Side-chain recognition of a ferredoxin surface by an antibody Fv

The target was the ferredoxin subunit of a bacterial non-heme iron oxygenase.

Target sequence: MASAENTGAGELRVAEAAQVRPGTMLSVDFGGEPVLLAHVDGEIHAVRDACSHEAARLSEGELDGAAVECPWHFSRFCLRTGEALDLPAVDPVETYAVRVVGGDVLLSRRGG

Starting Fv, with VH and VL each numbered sequentially: VH: EVQLVESGGGLVKPGGSLKLSCTASGFTISGLVLSWVRQTPEKRLEWVAYILNSSSSTYYPDTVKGRFTISRDNAENTLYLQMSSLKSEDTAIYYCARIGARNRGYWGLGTTLTVSS VL: DIQMTQSPSSLSASLGGRVTITCKASQDIIFMLAWYQHKPGKGPRLLIHYGSNLQPGIPSRFSGSGSGRDYSFSISNLEPEDVATYYCLQIDPPWSFGAGTKLELK

Here is the predicted structure of the unmutated complex.
Amino acid sequence: MASAENTGAGELRVAEAAQVRPGTMLSVDFGGEPVLLAHVDGEIHAVRDACSHEAARLSEGELDGAAVECPWHFSRFCLRTGEALDLPAVDPVETYAVRVVGGDVLLSRRGG
Amino acid sequence: EVQLVESGGGLVKPGGSLKLSCTASGFTISGLVLSWVRQTPEKRLEWVAYILNSSSSTYYPDTVKGRFTISRDNAENTLYLQMSSLKSEDTAIYYCARIGARNRGYWGLGTTLTVSS
Amino acid sequence: DIQMTQSPSSLSASLGGRVTITCKASQDIIFMLAWYQHKPGKGPRLLIHYGSNLQPGIPSRFSGSGSGRDYSFSISNLEPEDVATYYCLQIDPPWSFGAGTKLELK
Repeated sequence: MASAENTGAGELRVAEAAQVRPGTMLSVDFGGEPVLLAHVDGEIHAVRDACSHEAARLSEGELDGAAVECPWHFSRFCLRTGEALDLPAVDPVETYAVRVVGGDVLLSRRGG
Repeated sequence: EVQLVESGGGLVKPGGSLKLSCTASGFTISGLVLSWVRQTPEKRLEWVAYILNSSSSTYYPDTVKGRFTISRDNAENTLYLQMSSLKSEDTAIYYCARIGARNRGYWGLGTTLTVSS
Repeated sequence: DIQMTQSPSSLSASLGGRVTITCKASQDIIFMLAWYQHKPGKGPRLLIHYGSNLQPGIPSRFSGSGSGRDYSFSISNLEPEDVATYYCLQIDPPWSFGAGTKLELK
């Protein structure tokens, strides 16, 4: 369960950066929402850990470069933009802003 | 060269058990979603086991649920299918496969299980 | 469970010709259908994903179409390497395959 408070800060610590090794994914809790962290090409990306076509967990699928593939219907989502790349998914998944500070992974909602 | 190689098939009596192995070469199975599919003597294809990126997330059709267990050893780059309480209708060629979209789908050559008295 | 009715069970056609194979699902599967080629001594090979999406490296003479419950797969300009058995697979779990279509050249 996320213990982070929603008031005033907007940014929550969700993991240690070392927990998300290059080429791997980790599901974390962000204020009660499941979020997938993926470490690809030296960056940690964050997207909602649910396929927009159905409530399958993307963290249980596969990374494909800068995309993640749903394990059930194989739709891919861009890790940078959340865009659905393959049918049957047509709607994007939410992305989150990521900062890594002192070995901590901090998430916040994107303002725009 | 990328490939999946199954082994461990053979002749087993009804009620018996057998464990199939599938070793990957040219790629690593860690982080992948993997499956077993069988081809019956009638040439029908049937999915029999699925393991997600998490090794504890496994799925089976009703025809084999409770009798078959899919598992993996990422350090040995190997996928397994433990089969028990075998029936004559389990006779088939068993393929391990990386079922997925696009150019990342690989299937092995198959290993044959025959269940006969 | 979704049942797939694939037809015909076998085909014989000439080099350079065209064939069409169909799969009908017992319920709407919303493009969640793939087409596989299977040759003896090899595992099945994915040709088409999601009804019509041709896999990288697969020649454009292979095509898929359809919607709802009714899907078609075609090969044009048949070549000797196209001799195989072809299967549809519906990918809305639990997954199920069509019975297969064996293609031979005359």

All structures and binding effects described here were predicted by computation, and none was measured in an experiment.

The first variant, VH N53R/VL M32L, had weaker predicted binding than the starting design, which remained the template, the best design so far and the base for the next edits. Asn53, in CDR-H2, had hydrogen-bonded to the backbone of the target's Ser59, Glu60 and Gly61. Arginine reached the target's Met25 and kept the main-chain bond to Glu60, but lost the other bonds. Leucine in CDR-L1 lay against the target's His73 and Pro88 as methionine had. The loss of a short amide suited to bonding with exposed backbone was the likelier cause, although the edits were not separated.

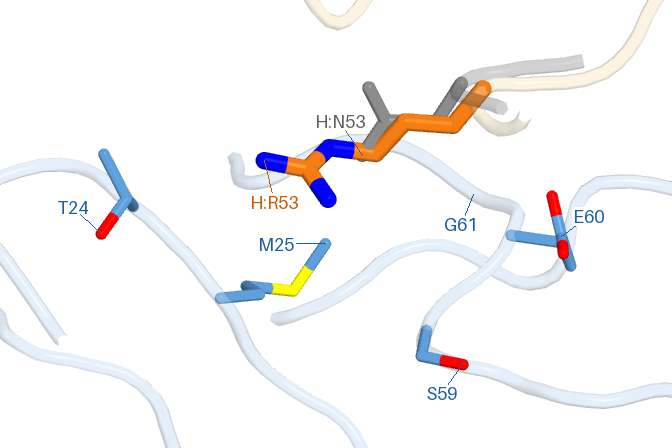
VH N53R near the target's Met25, Ser59, Glu60 and Gly61, with the old side chain gray, the new one orange and target residues blue. Throughout, dashed lines are the polar contacts of just the one model drawn; the text goes by what most predictions agree on, which may be fewer bonds.

With VH L52Y, predicted affinity fell sharply, and the edit was dropped. Leu52 had fitted against the target's Glu60, Pro71 and Trp72. Tyrosine kept Pro71 and Trp72 but left Glu60, while VH Tyr50 and Tyr59 both lost contact with Trp72. VH Arg104 also drew away from the target's Asp64, and a new bond from VL Tyr50 to the backbone of the target's Ser75 did not compensate. The larger ring probably disturbed the way neighboring side chains enclosed Trp72.

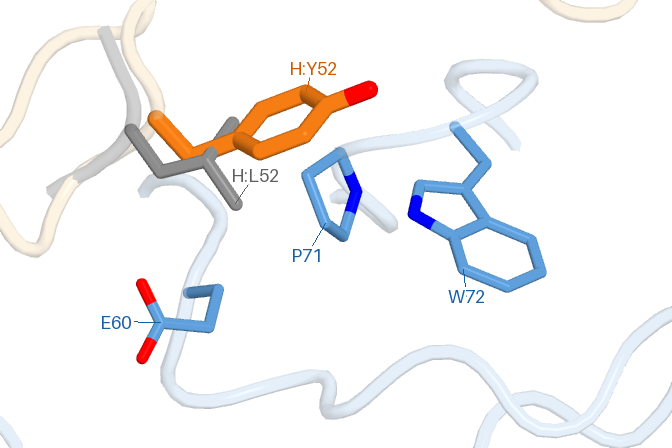
VH L52Y beside the target's Glu60, Pro71 and Trp72.

VH G31L/G100N came out behind in the prediction and was set aside. Both glycines had only grazed the target. Leu31, in CDR-H1, gained contact with the target's Thr24, whereas Asn100, in CDR-H3, merely brushed its Glu62, Glu69 and Phe74. Nearby, VH Arg102 lost its salt bridge to Glu69. Glycine permits backbone shapes that other residues resist, so either replacement may have strained its loop.

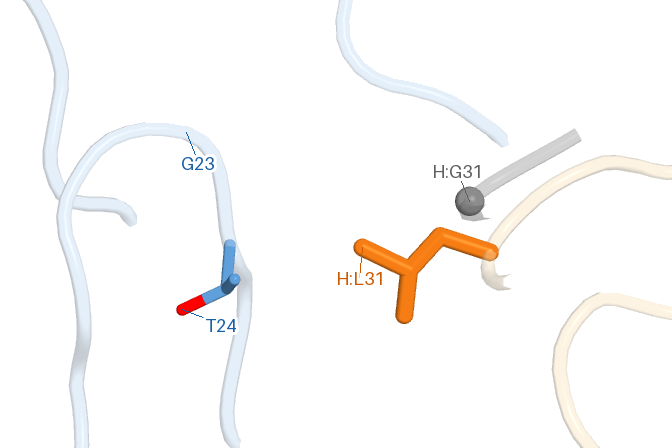
VH G31L with the target's Gly23 and Thr24.

VL D92E left predicted binding essentially unchanged and was not adopted. Glutamate at this CDR-L3 position hydrogen-bonded to the target's His73 just as aspartate had, and VH Ala101 came into contact with the target's Phe74. The site apparently accommodated the longer acid without profiting from it.

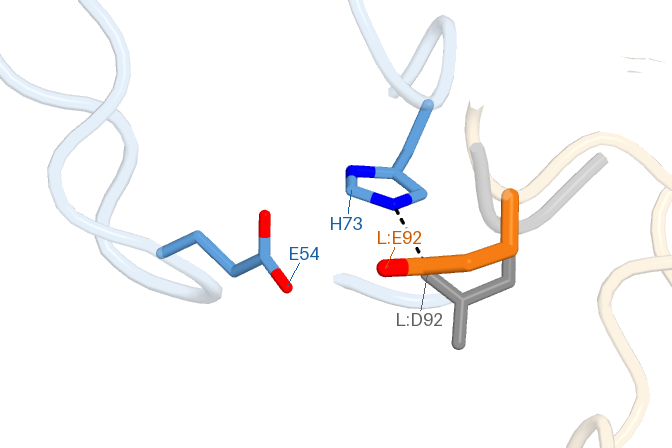
VL D92E near the target's Glu54 and His73.

For VH L52E/VL Y50M, predicted binding was greatly reduced, and the template stood. Glu52 hydrogen-bonded to the target's Trp72 but placed a negative charge beside its Glu60. VH Ser54 gained a bond to Glu60, yet VH Ser57 lost its own, VH Asn53 lost its bond to the target's Ser59, and VH Tyr50 parted from Trp72. In CDR-L2, methionine kept tyrosine's contacts with the target's Leu87 and Pro88 but not its bond to the His73 backbone. Repulsion and poorer nonpolar contact at VH 52 were plausible causes, though this pair alone could not establish that.

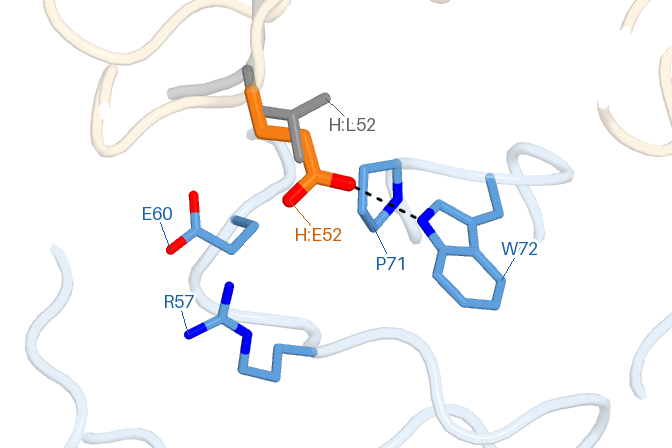
VH L52E among the target's Arg57, Glu60, Pro71 and Trp72.

VH L52R/N53H fell far behind in the prediction and was also discarded. The model could not place this variant on the target with confidence, so no new contacts could be read from it. The edits removed both the leucine next to the target's Pro71 and Trp72 and the asparagine that bonded to its backbone. Evidently, offering a positive charge near the target's Glu60 was not enough to replace them.

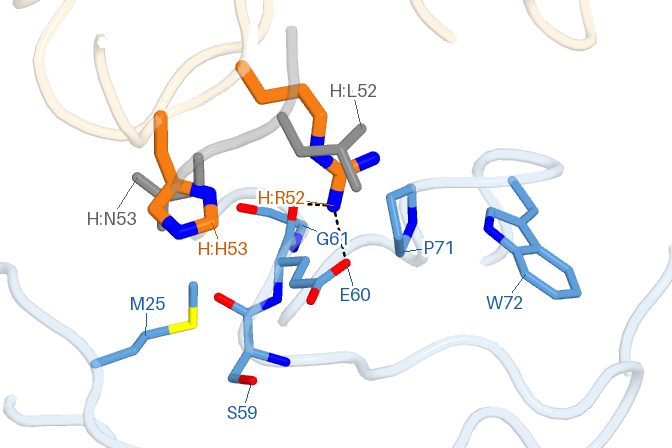
VH L52R/N53H with the target's Met25, Ser59, Glu60, Gly61, Pro71 and Trp72.

With VL P93M, predicted affinity rose, and this variant became the template. Pro93, in CDR-L3, had rested against the target's Trp72 and His73. Methionine stayed against Trp72, gave up His73 and formed a main-chain hydrogen bond with Trp72, while VH Arg104 lost its close fit against the target's Asp64. Proline has no backbone NH and restricts the shape of a loop. Replacing it may have let the backbone approach Trp72 more favorably while keeping a nonpolar side chain against the indole.

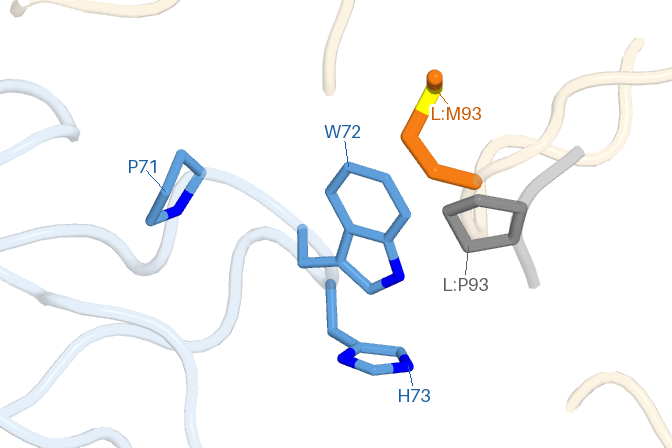
VL P93M beside the target's Pro71, Trp72 and His73.

On this template, VL D92S made no appreciable difference to predicted binding and was not kept. Serine still touched the target's His73 but lacked aspartate's hydrogen bond to it. Together with the glutamate result, this suggested that neither the bond nor the negative charge contributed much.

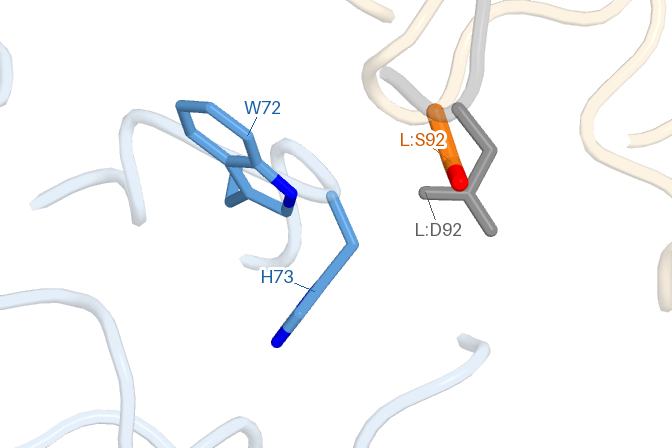
VL D92S next to the target's Trp72 and His73.

VH R104K likewise came out level in the prediction, so arginine stayed. Lysine at this CDR-H3 position reproduced the salt bridges to the target's Glu62 and Glu69. A positive charge on a long, flexible side chain seemed to serve this acidic patch whether it came from an amine or a guanidinium group.

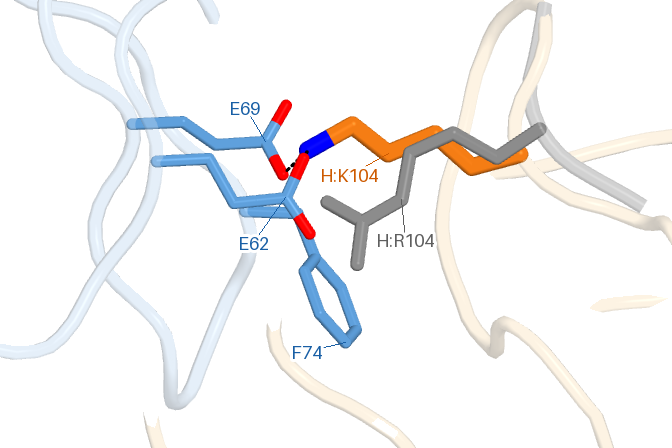
VH R104K with the target's Glu62, Glu69 and Phe74.

VH G31K/I99G gave much weaker predicted binding and was rejected. Lys31 only skimmed the target's Thr24, Gly61 and Glu62, forming no salt bridge. Ile99 had lightly touched the target's Phe74, and glycine also made only glancing contacts. Elsewhere, VH Arg102 shifted from the target's Arg76 toward Phe74, and VH Ser54 gained a bond to the target's Glu60. VH Asn53 and VL Tyr50 lost their bonds to the backbone of the target's Ser59 and Leu87, respectively. The slight contacts at the edited sites did not explain so large a fall, and altered loop support was one possibility.

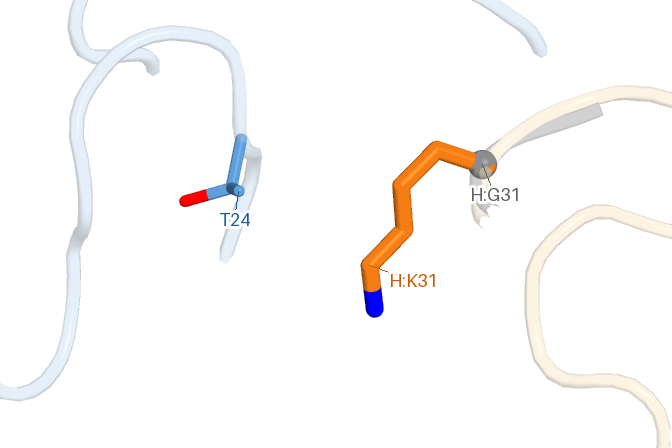
VH G31K near the target's Thr24.

Predicted binding for VH L32F/G100S was reduced, leaving the template as it was. Phenylalanine lay against the target's Glu62 as leucine had, and Ser100 made only faint contact with its Glu69 and Phe74. However, VH Val33 lost its close fit against Glu62, and VH Asn53 again lost its bond to the target's Ser59. The ring may have displaced its neighbors, or CDR-H3 may have needed its glycine.

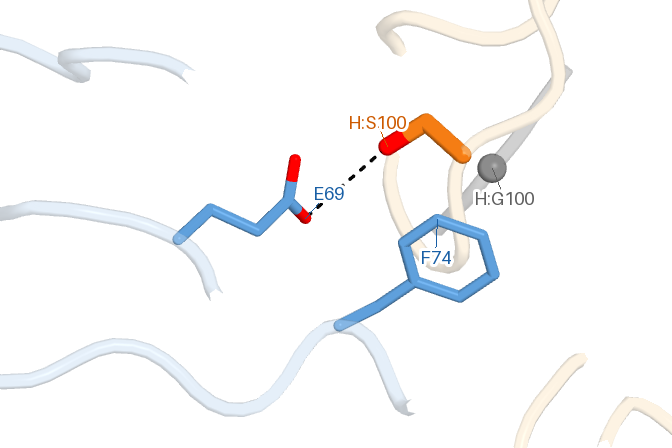
VH G100S with the target's Glu69 and Phe74.

With VH V33I/R98K, predicted affinity fell steeply, and neither edit was retained. Ile33 preserved valine's contacts with the target's Gly61 and Glu62, including the main-chain bond to Glu62, and also reached its Pro71. Lys98 preserved arginine's salt bridge to Glu62. The only contact lost was the salt bridge from VH Arg104 to the target's Glu69, which hardly accounted for the size of the effect. Even conservative edits can fit poorly where residues converge, as these did around Glu62.

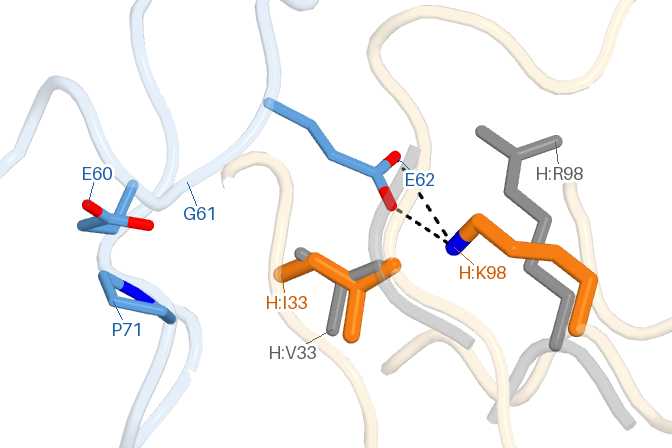
VH V33I/R98K around the target's Glu60, Gly61, Glu62 and Pro71.

VL Y50M on its own left predicted binding about the same and was not carried forward. In this template, tyrosine touched the target's Leu87 and hydrogen-bonded to its backbone. Methionine kept only the nonpolar contact, and VL Asp92 eased away from the target's His73. The hydroxyl thus appeared dispensable. This also pointed to VH L52E as the source of the earlier fall in the paired variant, though the templates differed.

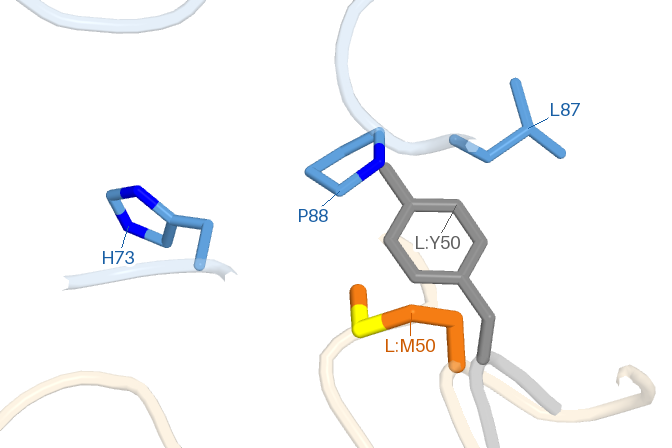
VL Y50M near the target's His73, Leu87 and Pro88, with the old binder superimposed on the new pose.

After VL I30L, predicted affinity was little changed, and isoleucine was retained. Ile30, in CDR-L1, had leaned on the target's Leu87, whereas leucine made no consistent contact with the target. That nonpolar contact was probably of little value.

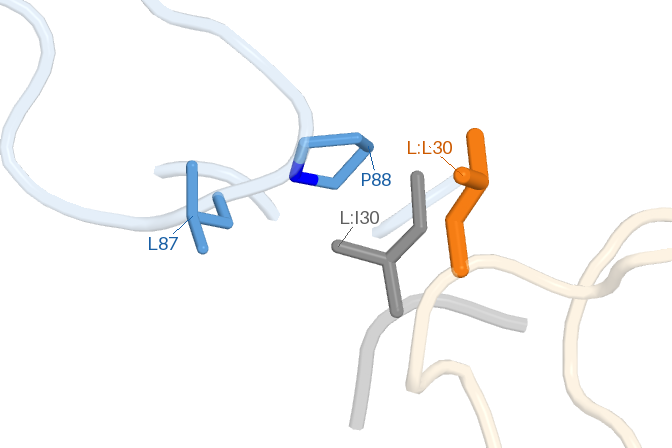
VL I30L near the target's Leu87 and Pro88.

VH S57T/R98S came out behind in the prediction and was dropped. Threonine kept serine's hydrogen bond to the target's Glu60, and VH Ser54 added another. Ser98, however, was too short to reach the target's Glu62, where arginine had formed a salt bridge. The missing ion pair was the more likely cause, although neither edit was tried alone.

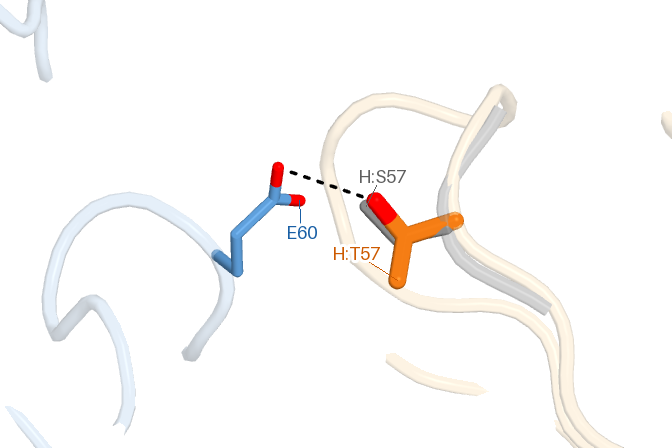
VH S57T beside the target's Glu60.

For VH R98Y/R102E, predicted binding was weaker, and the template held. Tyr98 lay against the target's Glu62 and replaced the salt bridge with a hydrogen bond. Arg102 had paired with the target's Asp86 and bonded to the backbone of its Phe74, despite lying near its Arg76. Glutamate reversed the arrangement, pairing with Arg76 but facing the like charge of Asp86 and losing the backbone bond. Removing positive charge at both positions probably suited this mainly acidic region poorly.

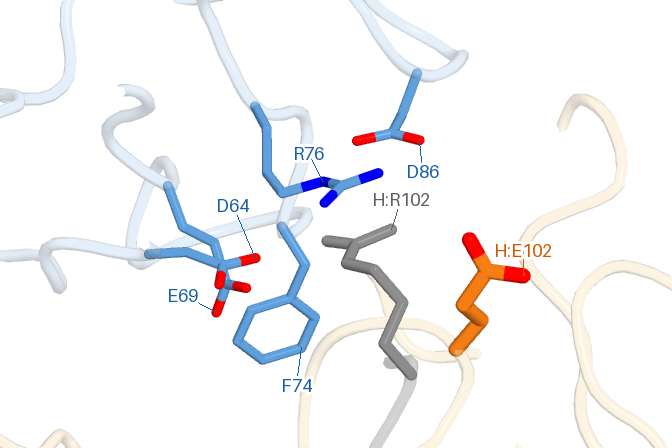
VH R102E among the target's Asp64, Glu69, Phe74, Arg76 and Asp86.

With VL F31W/M32W, predicted binding was improved, and both edits entered the template. Phe31, in CDR-L1, had touched the target's Leu87, whereas Trp31 lay against its His53, Glu54 and His73. Trp32 kept methionine's contact with the target's Pro88 and exchanged nonpolar contact with His73 for a hydrogen bond to its backbone. VL Ile91 gained contact with His73, as did VH Leu52 with the target's Trp72. VL Tyr50 lost its bond to Leu87 and VL Asp92 its contact with His73, both of which had already seemed expendable. An indole offers a broad face and a hydrogen-bond donor, which plausibly suited these histidine-bearing loops, but the gain could not be assigned to either tryptophan alone.

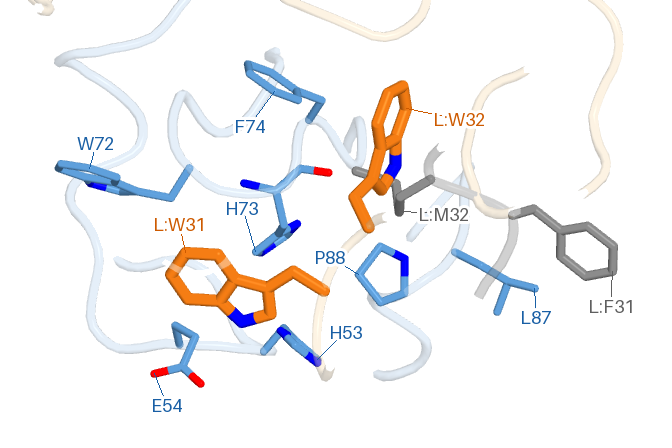
VL F31W/M32W with the target's His53, Glu54, Trp72, His73, Phe74, Leu87 and Pro88.

The best design overall was therefore VL F31W/M32W/P93M with the original VH, and its predicted binding was stronger than that of the starting Fv. Its interface was modelled with confidence. In that model VL Met93 still lay against the target's Trp72, although the main-chain bond seen earlier was not evident.

Final sequence: VH: EVQLVESGGGLVKPGGSLKLSCTASGFTISGLVLSWVRQTPEKRLEWVAYILNSSSSTYYPDTVKGRFTISRDNAENTLYLQMSSLKSEDTAIYYCARIGARNRGYWGLGTTLTVSS VL: DIQMTQSPSSLSASLGGRVTITCKASQDIIWWLAWYQHKPGKGPRLLIHYGSNLQPGIPSRFSGSGSGRDYSFSISNLEPEDVATYYCLQIDMPWSFGAGTKLELK

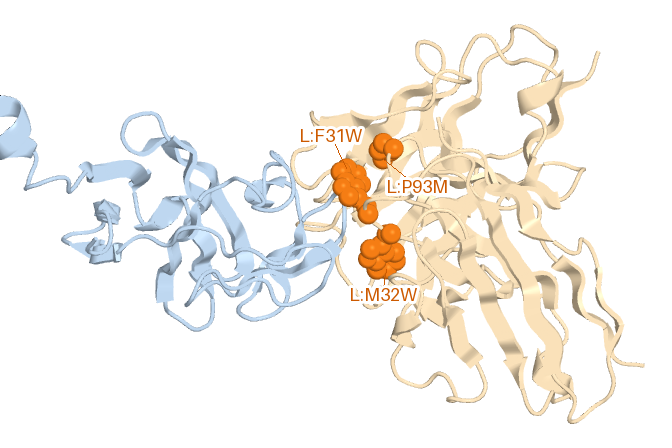
The final complex, with the target pale blue, the binder pale orange and the side chains that differ from the start shown as orange spheres.

Against this target, the predictions favored a close nonpolar and aromatic fit around Pro71 and Trp72, supplied by VH Tyr50, Leu52 and Tyr59 and by VL Met93. Along the target's Ser59 to Glu62 they favored compact residues that made hydrogen bonds, namely VH Val33 through its backbone, Asn53 and Ser57. The target's acidic Glu62, Asp64, Glu69 and Asp86 were best met by positive charge at VH 98, 102 and 104, with lysine as acceptable as arginine at 104. The pair of tryptophans at VL 31 and 32 was preferred around the target's His53, His73 and Pro88, while VL 30, 50 and 92 tolerated the replacements tried.

The predictions argued most clearly against a bulky aromatic or charged residue at VH 52. They also disfavored variants that replaced VH Asn53 or Arg98, reversed the charge at VH 102, enlarged VH 32 or 33, stripped the side chain from VH Ile99, or added one at VH Gly31 or Gly100, although each of those warnings rested on paired edits.